Client: A tyrosine stands out on a helix of my target, ribosome-binding factor A from Alphaproteobacteria, and my 74-residue minibinder is modelled against it.

Target: MTSSKAPSQRQLRAGELIRHALAEILLRGEVGDPELDRFGVGVHEVTMSPDLRIATAFVRPLVDGQNEKALKLLAKHARYMRGLLAPRLDMKFMPELRFRIDTALDYADKIDRLLKDPVVARDLPEKK

Starting binder: QSALEELARSIREQLRKGNIADIDLFLQQLMQLAEQFKSKKYKRALYSSIEFFAEKYGKEEIAEFAEKKLEELQ

Co-folded model of the target and the binder:
């Protein structure tokens, strides 16, 4: 019934404003947590829900293998970072911040290996 | 089989570029591939990727669809 729609211009603009401001907050260590600062977290993309109530930041820590710890620290400080963002962004209602690791390259590797595995090919239906 | 191999090739080429130029086509191709598998294991692997890329590219309805598929395939 409902079709998938591309993000609105408001969603795209809000996402980019938040991405830029959040990247600056993290780069300058404005959270004030040295453990978080050591991860060197990059903000790759921010996507907005259609109602603009949720901003999901796709992030990548510089240090591999510690993604879960970085996410926990980001989540711990999410409300504080939201408070830092509000005065920088002339937004009437500041969205809730959520974080995900940008695993695009990891999924790319998994799909590539899946498609090259001969055992996987046997799971596919045969055509007469 | 040749059509399936071409689908897989197209998906791999888009992934290697590092940026998905046509996210709707990419997600459609992933869903087509996922539906060819019989095994829940492989279907789940592909629907996990669909959910991730859909959310990253702001395709909320497709991301929700993929989440429901993952629940069905447990």
């Amino acid at each position: 019934m409902t079709s998938s729609k591309a993000p609105s211009q408001r969603q795209l603009r809000a996402g980019e404003l938040i991405r830029h401001a959040l990247a600056e907050i993290l780069l300058r260590g404005e959270v004030g947590d040295p453990e978080l600062d050591r991860f060197g977290v990059g903000v790759h993309e921010v996507t907005m829900s259609p109602d603009l109530r949720i901003a999901t930041a796709f992030v990548r820590p510089l240090v591999d293998g510690q993604n879960e710890k970085a996410l926990k620290l980001l989540a711990k400080h999410a409300r504080y970072m939201r408070g830092l963002l509000a005065p920088r962004l002339d937004m009437k209602f500041m969205p809730e911040l959520r974080f995900r690791i940008d695993t695009a390259l990891d999924y790319a590797d998994k799909i590539d290996r899946l498609l090259k595995d001969p055992v996987v090919a046997r799971d596919l239906p045969e055509k007469k | 089989q040749s059509a399936l191999e071409e689908l897989a090739r197209s998906i791999r080429e888009q992934l290697r570029k590092g940026n998905i130029a046509d996210i709707d086509l990419f997600l459609q191709q992933l869903m087509q591939l996922a539906e060819q598998f019989k095994s829940k294991k492989y279907k789940r692997a592909l629907y996990s990727s669909i959910e991730f890329f859909a959310e990253k590219y702001g395709k909320e309805e497709i991301a929700e669809f993929a989440e429901k598929k993952l629940e069905e395939l447990q």

Consultant: That is target Y107, which meets the binder's third helix. Every structure and outcome we discuss is a computational prediction, not an experimental measurement.

Client: The first step is F52->M, in the binder's third helix. What happens?

Consultant: It is expected to hurt. Binder F52 lies against target F58, D102, T103, A104 and Y107, whereas the methionine variant cannot be placed reliably. A flexible chain probably fills this partly aromatic site less well than a flat ring.

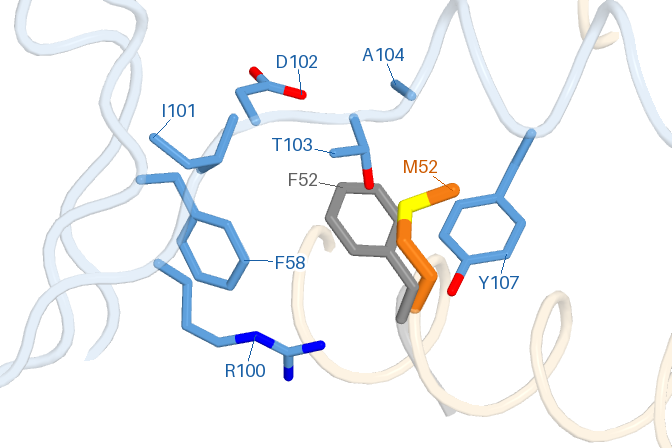
F52->M laid onto the earlier pose, with the old side chain gray, the new one orange and target residues, including F58, A104 and Y107, blue. Only one of the repeated predictions is pictured each time, with dashes for its possible hydrogen bonds; some don't hold up in repeat predictions, and the text doesn't count them.

Client: What about E55->K, a turn further along?

Consultant: The predicted effect is negative. Binder E55 rests on target F58 and forms a salt bridge with target R100. With lysine, no dependable binding arrangement emerges, plausibly because one positive charge now faces another.

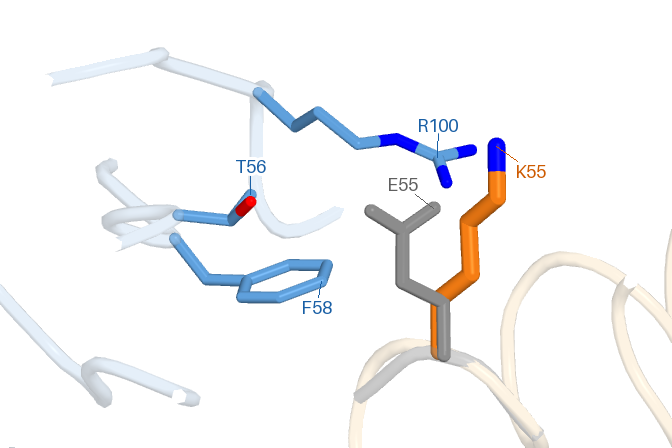
E55->K laid onto the earlier pose, beside target T56, F58 and R100.

Client: Back at binder position 52, how does F52->I fare?

Consultant: It is predicted to be harmful. The binder's placement becomes uncertain. Isoleucine is hydrophobic but shorter and branched, so it may not span the space between target F58 and Y107 as the ring does.

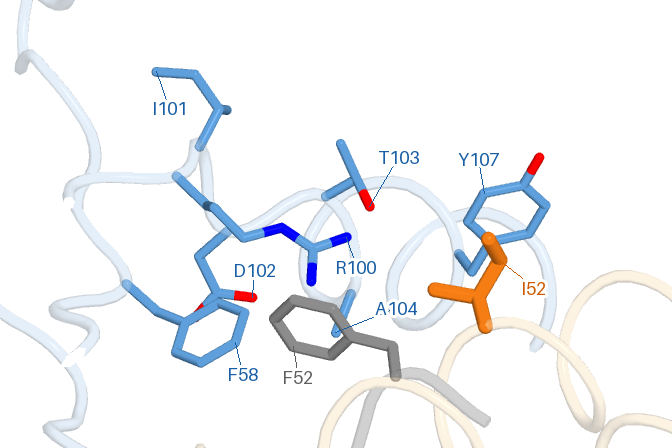
F52->I among target F58, R100 through A104, and Y107.

Client: And L4->M + F53->V, in the first and third helices?

Consultant: That pair is expected to hurt badly. In the parent sequence, binder L4 touches target L124, and binder F53 covers target A104 and Y107. The variant yields no trustworthy complex. Losing the ring could leave a gap, but neither substitution can be blamed separately.

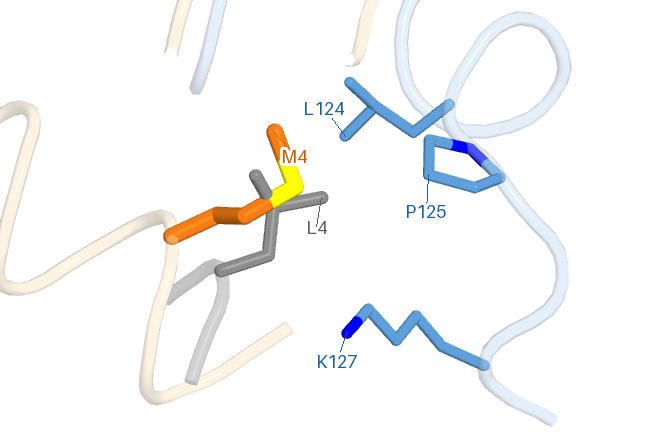
L4->M near target L124, P125 and K127.

Client: What comes of S48->V + G58->F, in the third helix and the following loop?

Consultant: The predicted effect is neutral. Valine touches target Y107 as serine does. Binder G58 only grazes the target, while its replacement reaches target T47, M48, S49, P50 and I54. Meanwhile, binder F52 loses contact with target D102 and T103, which may offset the gains.

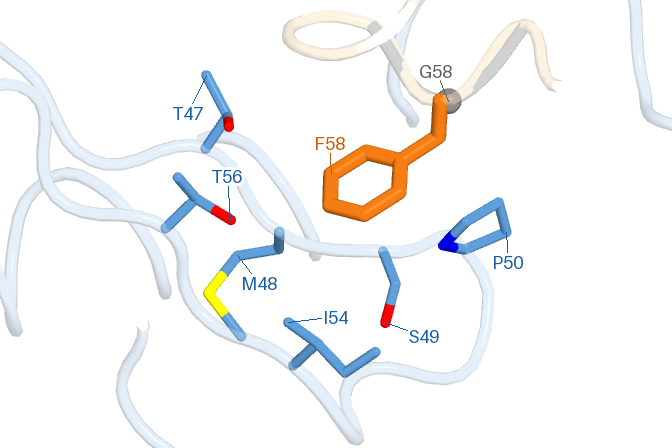
G58->F with the old binder laid onto the new pose, near target T47, P50 and I54.

Client: What does G58->F do alone?

Consultant: It is predicted to be harmless, with no real gain. The ring finds the same patch, while binder K56 switches its salt bridge from target D102 to E45, and binder E55 leaves target F58. Contacts seem to be traded, and the matching outcome suggests S48->V matters little.

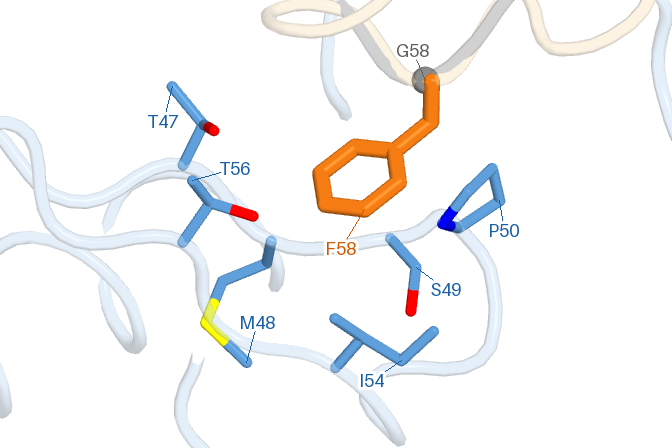
G58->F with the old binder laid onto the new pose, beside target T47 through P50, I54 and T56.

Client: How about E61->Q, in the fourth helix?

Consultant: Little change is expected. Binder E61 hydrogen-bonds to target T2, and glutamine keeps no stable contact. A bond to the target's presumably mobile tip may be worth little.

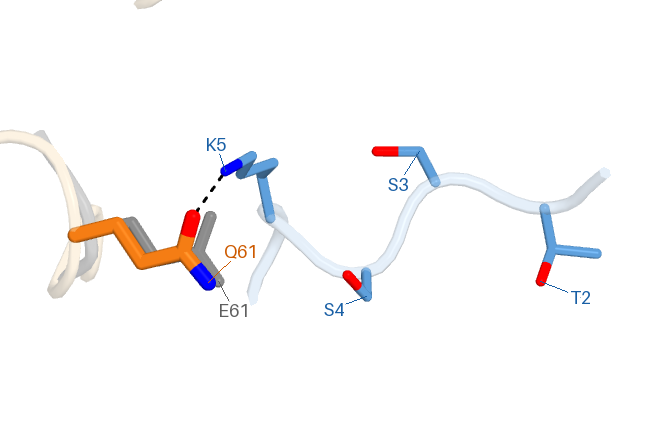
E61->Q beside target T2, S3, S4 and K5.

Client: And E51->K, in the third helix?

Consultant: This step is predicted to be harmful. Binder E51 pairs with target R100, and reversing its charge leaves the docking unresolved. Together with E55->K, this suggests that the arginine favors acidic neighbors. The starting design remains the parent sequence.

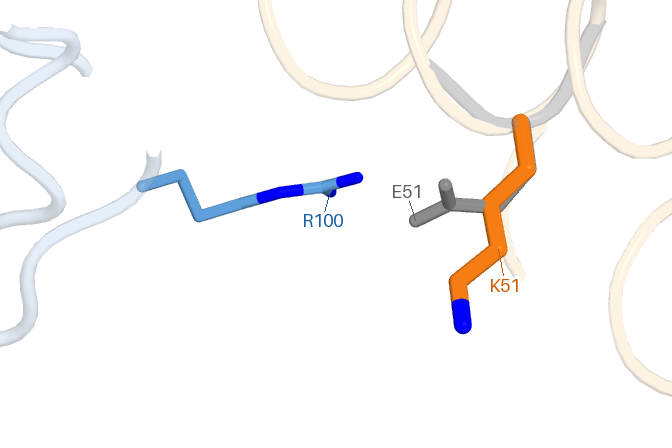
E51->K laid onto the earlier pose, beside target R100.

Client: What about S49->A + K59->R, in the third helix and the following loop?

Consultant: The predicted effect is positive, and both substitutions enter the parent sequence. Alanine keeps serine's contact with target Y107. Binder K59 only brushes target K5 and A6, whereas arginine settles against target S4 and A6. Alanine generally favors helices and suits a ring's nonpolar face, and arginine offers a broader tip, so either could contribute.

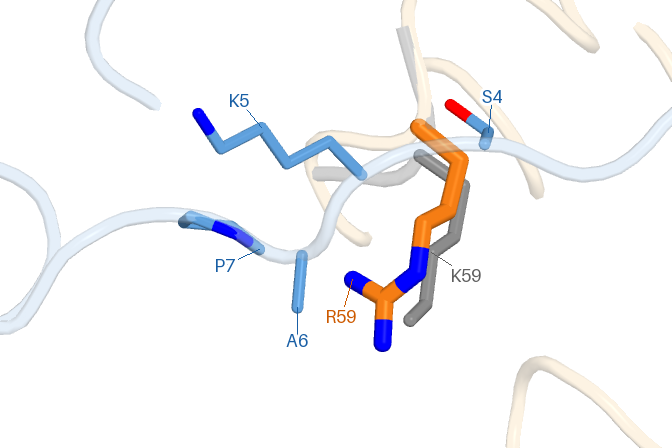
K59->R alongside target S4, K5, A6 and P7.

Client: How does Y42->H, early in the third helix, compare with that?

Consultant: It is expected to make little difference, so tyrosine stays. Both rings contact target L114, V120 and D123, and histidine adds a hydrogen bond to that aspartate. Either ring apparently covers the patch adequately.

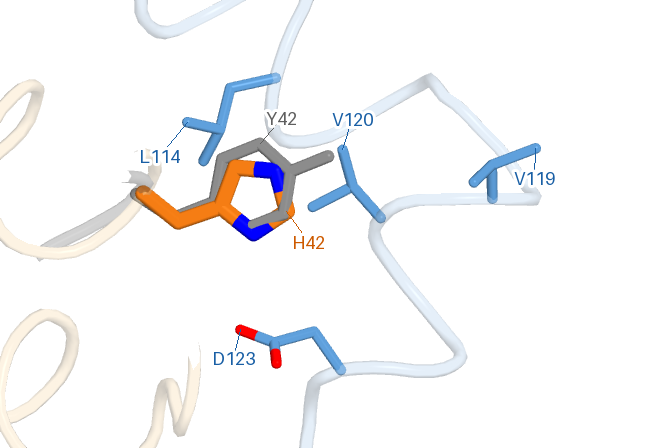
Y42->H with target L114, V119, V120 and D123.

Client: And R59->N, in the loop before the fourth helix?

Consultant: The predicted effect is neutral, and arginine is retained. Packing against target S4 and A6 gives way to a hydrogen bond with S4, while binder F65 leaves target T2. A positive charge therefore seems unnecessary here.

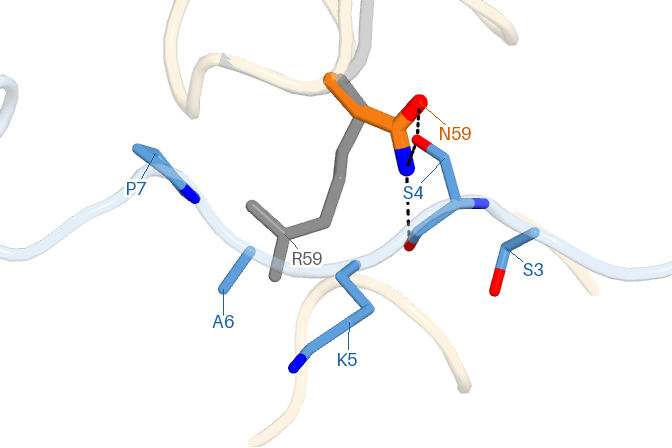
R59->N next to target S3 through P7.

Client: What does L15->I do in the first helix?

Consultant: It is expected to help greatly, and it joins the parent sequence. Leucine contacts target A108 and I111, while isoleucine contacts A104 and A108. Binder I11 takes up target I111, and binder R12 and R16 both reach target A108, although some contacts with target L115 and D123 disappear. Branching closer to the backbone may let the helices nest better around the target's small alanines.

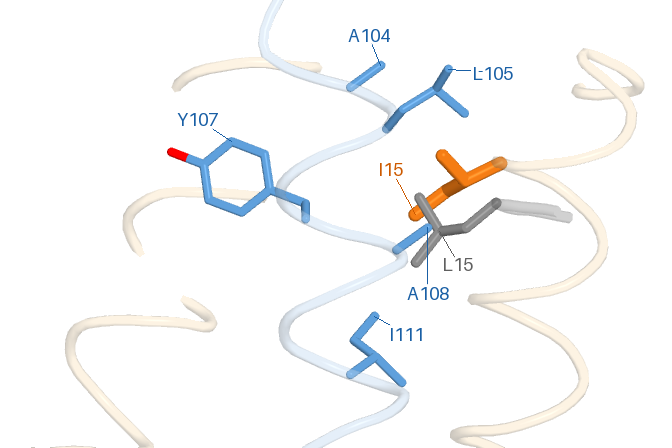
L15->I facing target A104, L105, Y107, A108 and I111.

Client: What about E60->L, at the start of the fourth helix?

Consultant: This substitution is predicted to be helpful and is carried forward. Both side chains lie against target P50, but leucine probably suits proline's nonpolar ring better than a charged group does. Elsewhere, binder I15 gains target L105, and binder E55 gains a backbone hydrogen bond with target T47.

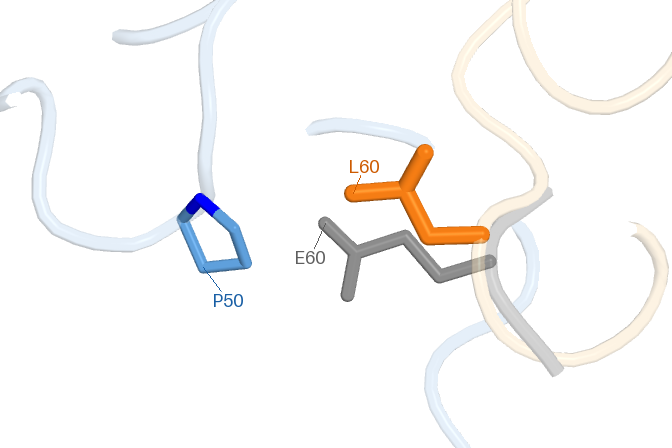
E60->L beside target P50.

Client: And F37->Y, in the loop before the third helix?

Consultant: The predicted effect is negative, so phenylalanine stays. Tyrosine keeps the contacts with target V120 and L124 and adds L114, so the contacts alone do not explain it. Placing a hydroxyl among hydrophobic side chains may carry a cost.

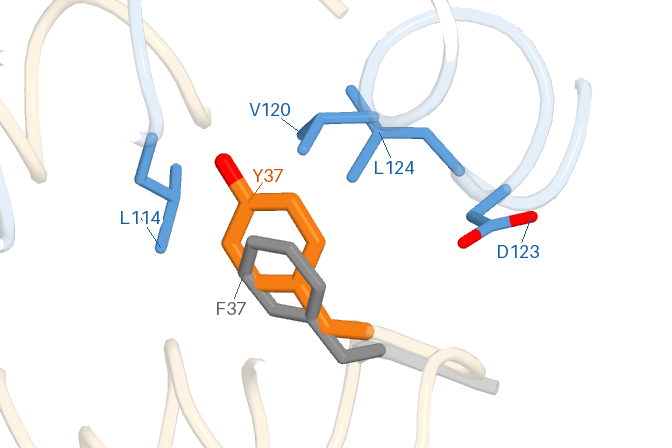
F37->Y among target L114, V120, D123 and L124.

Client: How does F52->Q fare in the third helix?

Consultant: It is predicted to be very harmful and is dropped. Glutamine still touches target F58, T103 and Y107, and hydrogen-bonds to I101 and T103, but lacks the ring's packing against D102 and A104. Binder I15 also loses target L105. Polar bonds apparently cannot replace the aromatic surface, which methionine and isoleucine lack too.

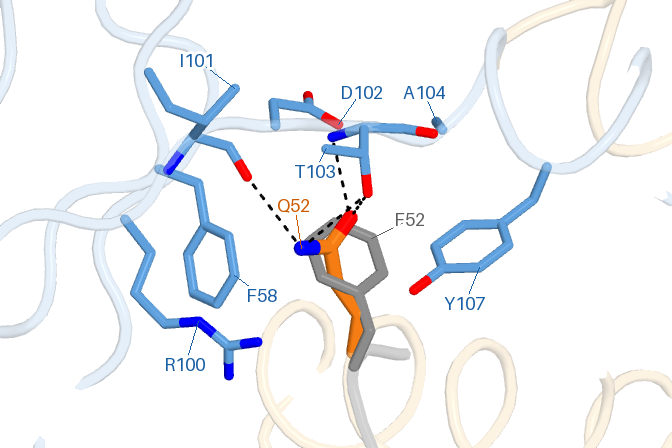
F52->Q among target F58, I101, T103, A104 and Y107.

Client: What about G58->V, in the loop after that helix?

Consultant: It is expected to hurt severely, so glycine stays. Valine presses against target P7 and T47, which glycine only skims, but binder E55 and K56 lose their backbone hydrogen bonds with T47. Since phenylalanine is tolerated here in an earlier parent sequence, size alone is an unlikely cause. Valine's branching near the backbone may distort the loop.

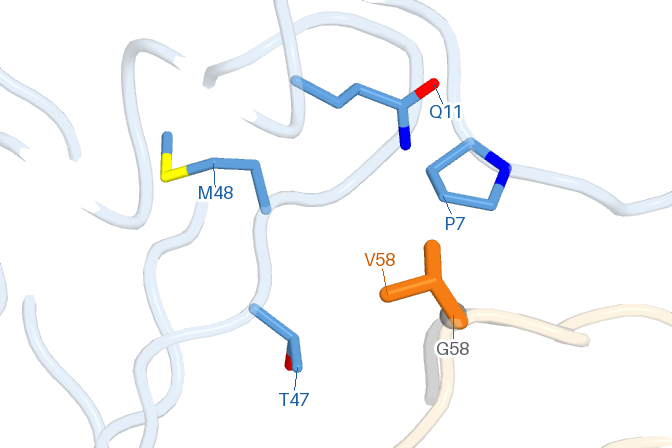
G58->V near target P7, Q11, T47 and M48.

Client: Which design comes out best overall?

Consultant: The one carrying L15->I + S49->A + K59->R + E60->L, which is predicted to be far better than the start, with a confidently modelled interface.

Final binder: QSALEELARSIREQIRKGNIADIDLFLQQLMQLAEQFKSKKYKRALYSAIEFFAEKYGRLEIAEFAEKKLEELQ

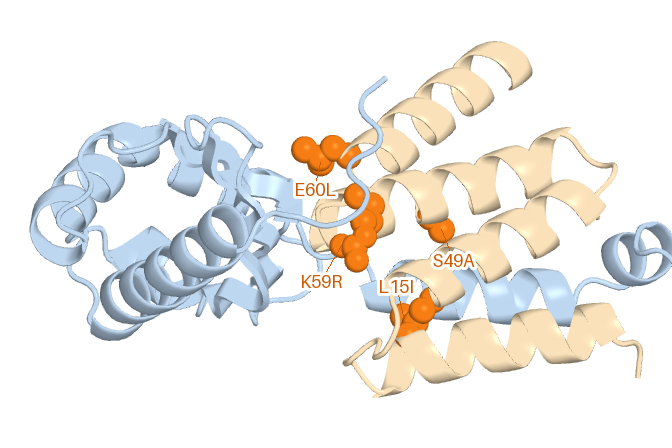
The whole final complex, with the target pale blue, the binder pale orange and side chains that differ from the start as orange spheres.

Client: So what does this target want from a binder?

Consultant: The predictions favor phenylalanine at binder position 52, between target F58 and Y107, with acidic residues at 51 and 55 facing target R100. They favor isoleucine at 15 against the target's helical alanines, leucine at 60 on target P50, and phenylalanine at 37 against target V120 and L124. Binder A49 and F53 also meet target Y107, though their support comes only from paired substitutions. Binder positions 42, 59 and 61 tolerate the polar alternatives tried.

They disfavor nonaromatic replacements at binder position 52, lysine at 51 or 55, tyrosine at 37 and valine at 58. Extra contacts alone do not ensure better predicted binding, especially when existing packing or backbone hydrogen bonds are lost in exchange.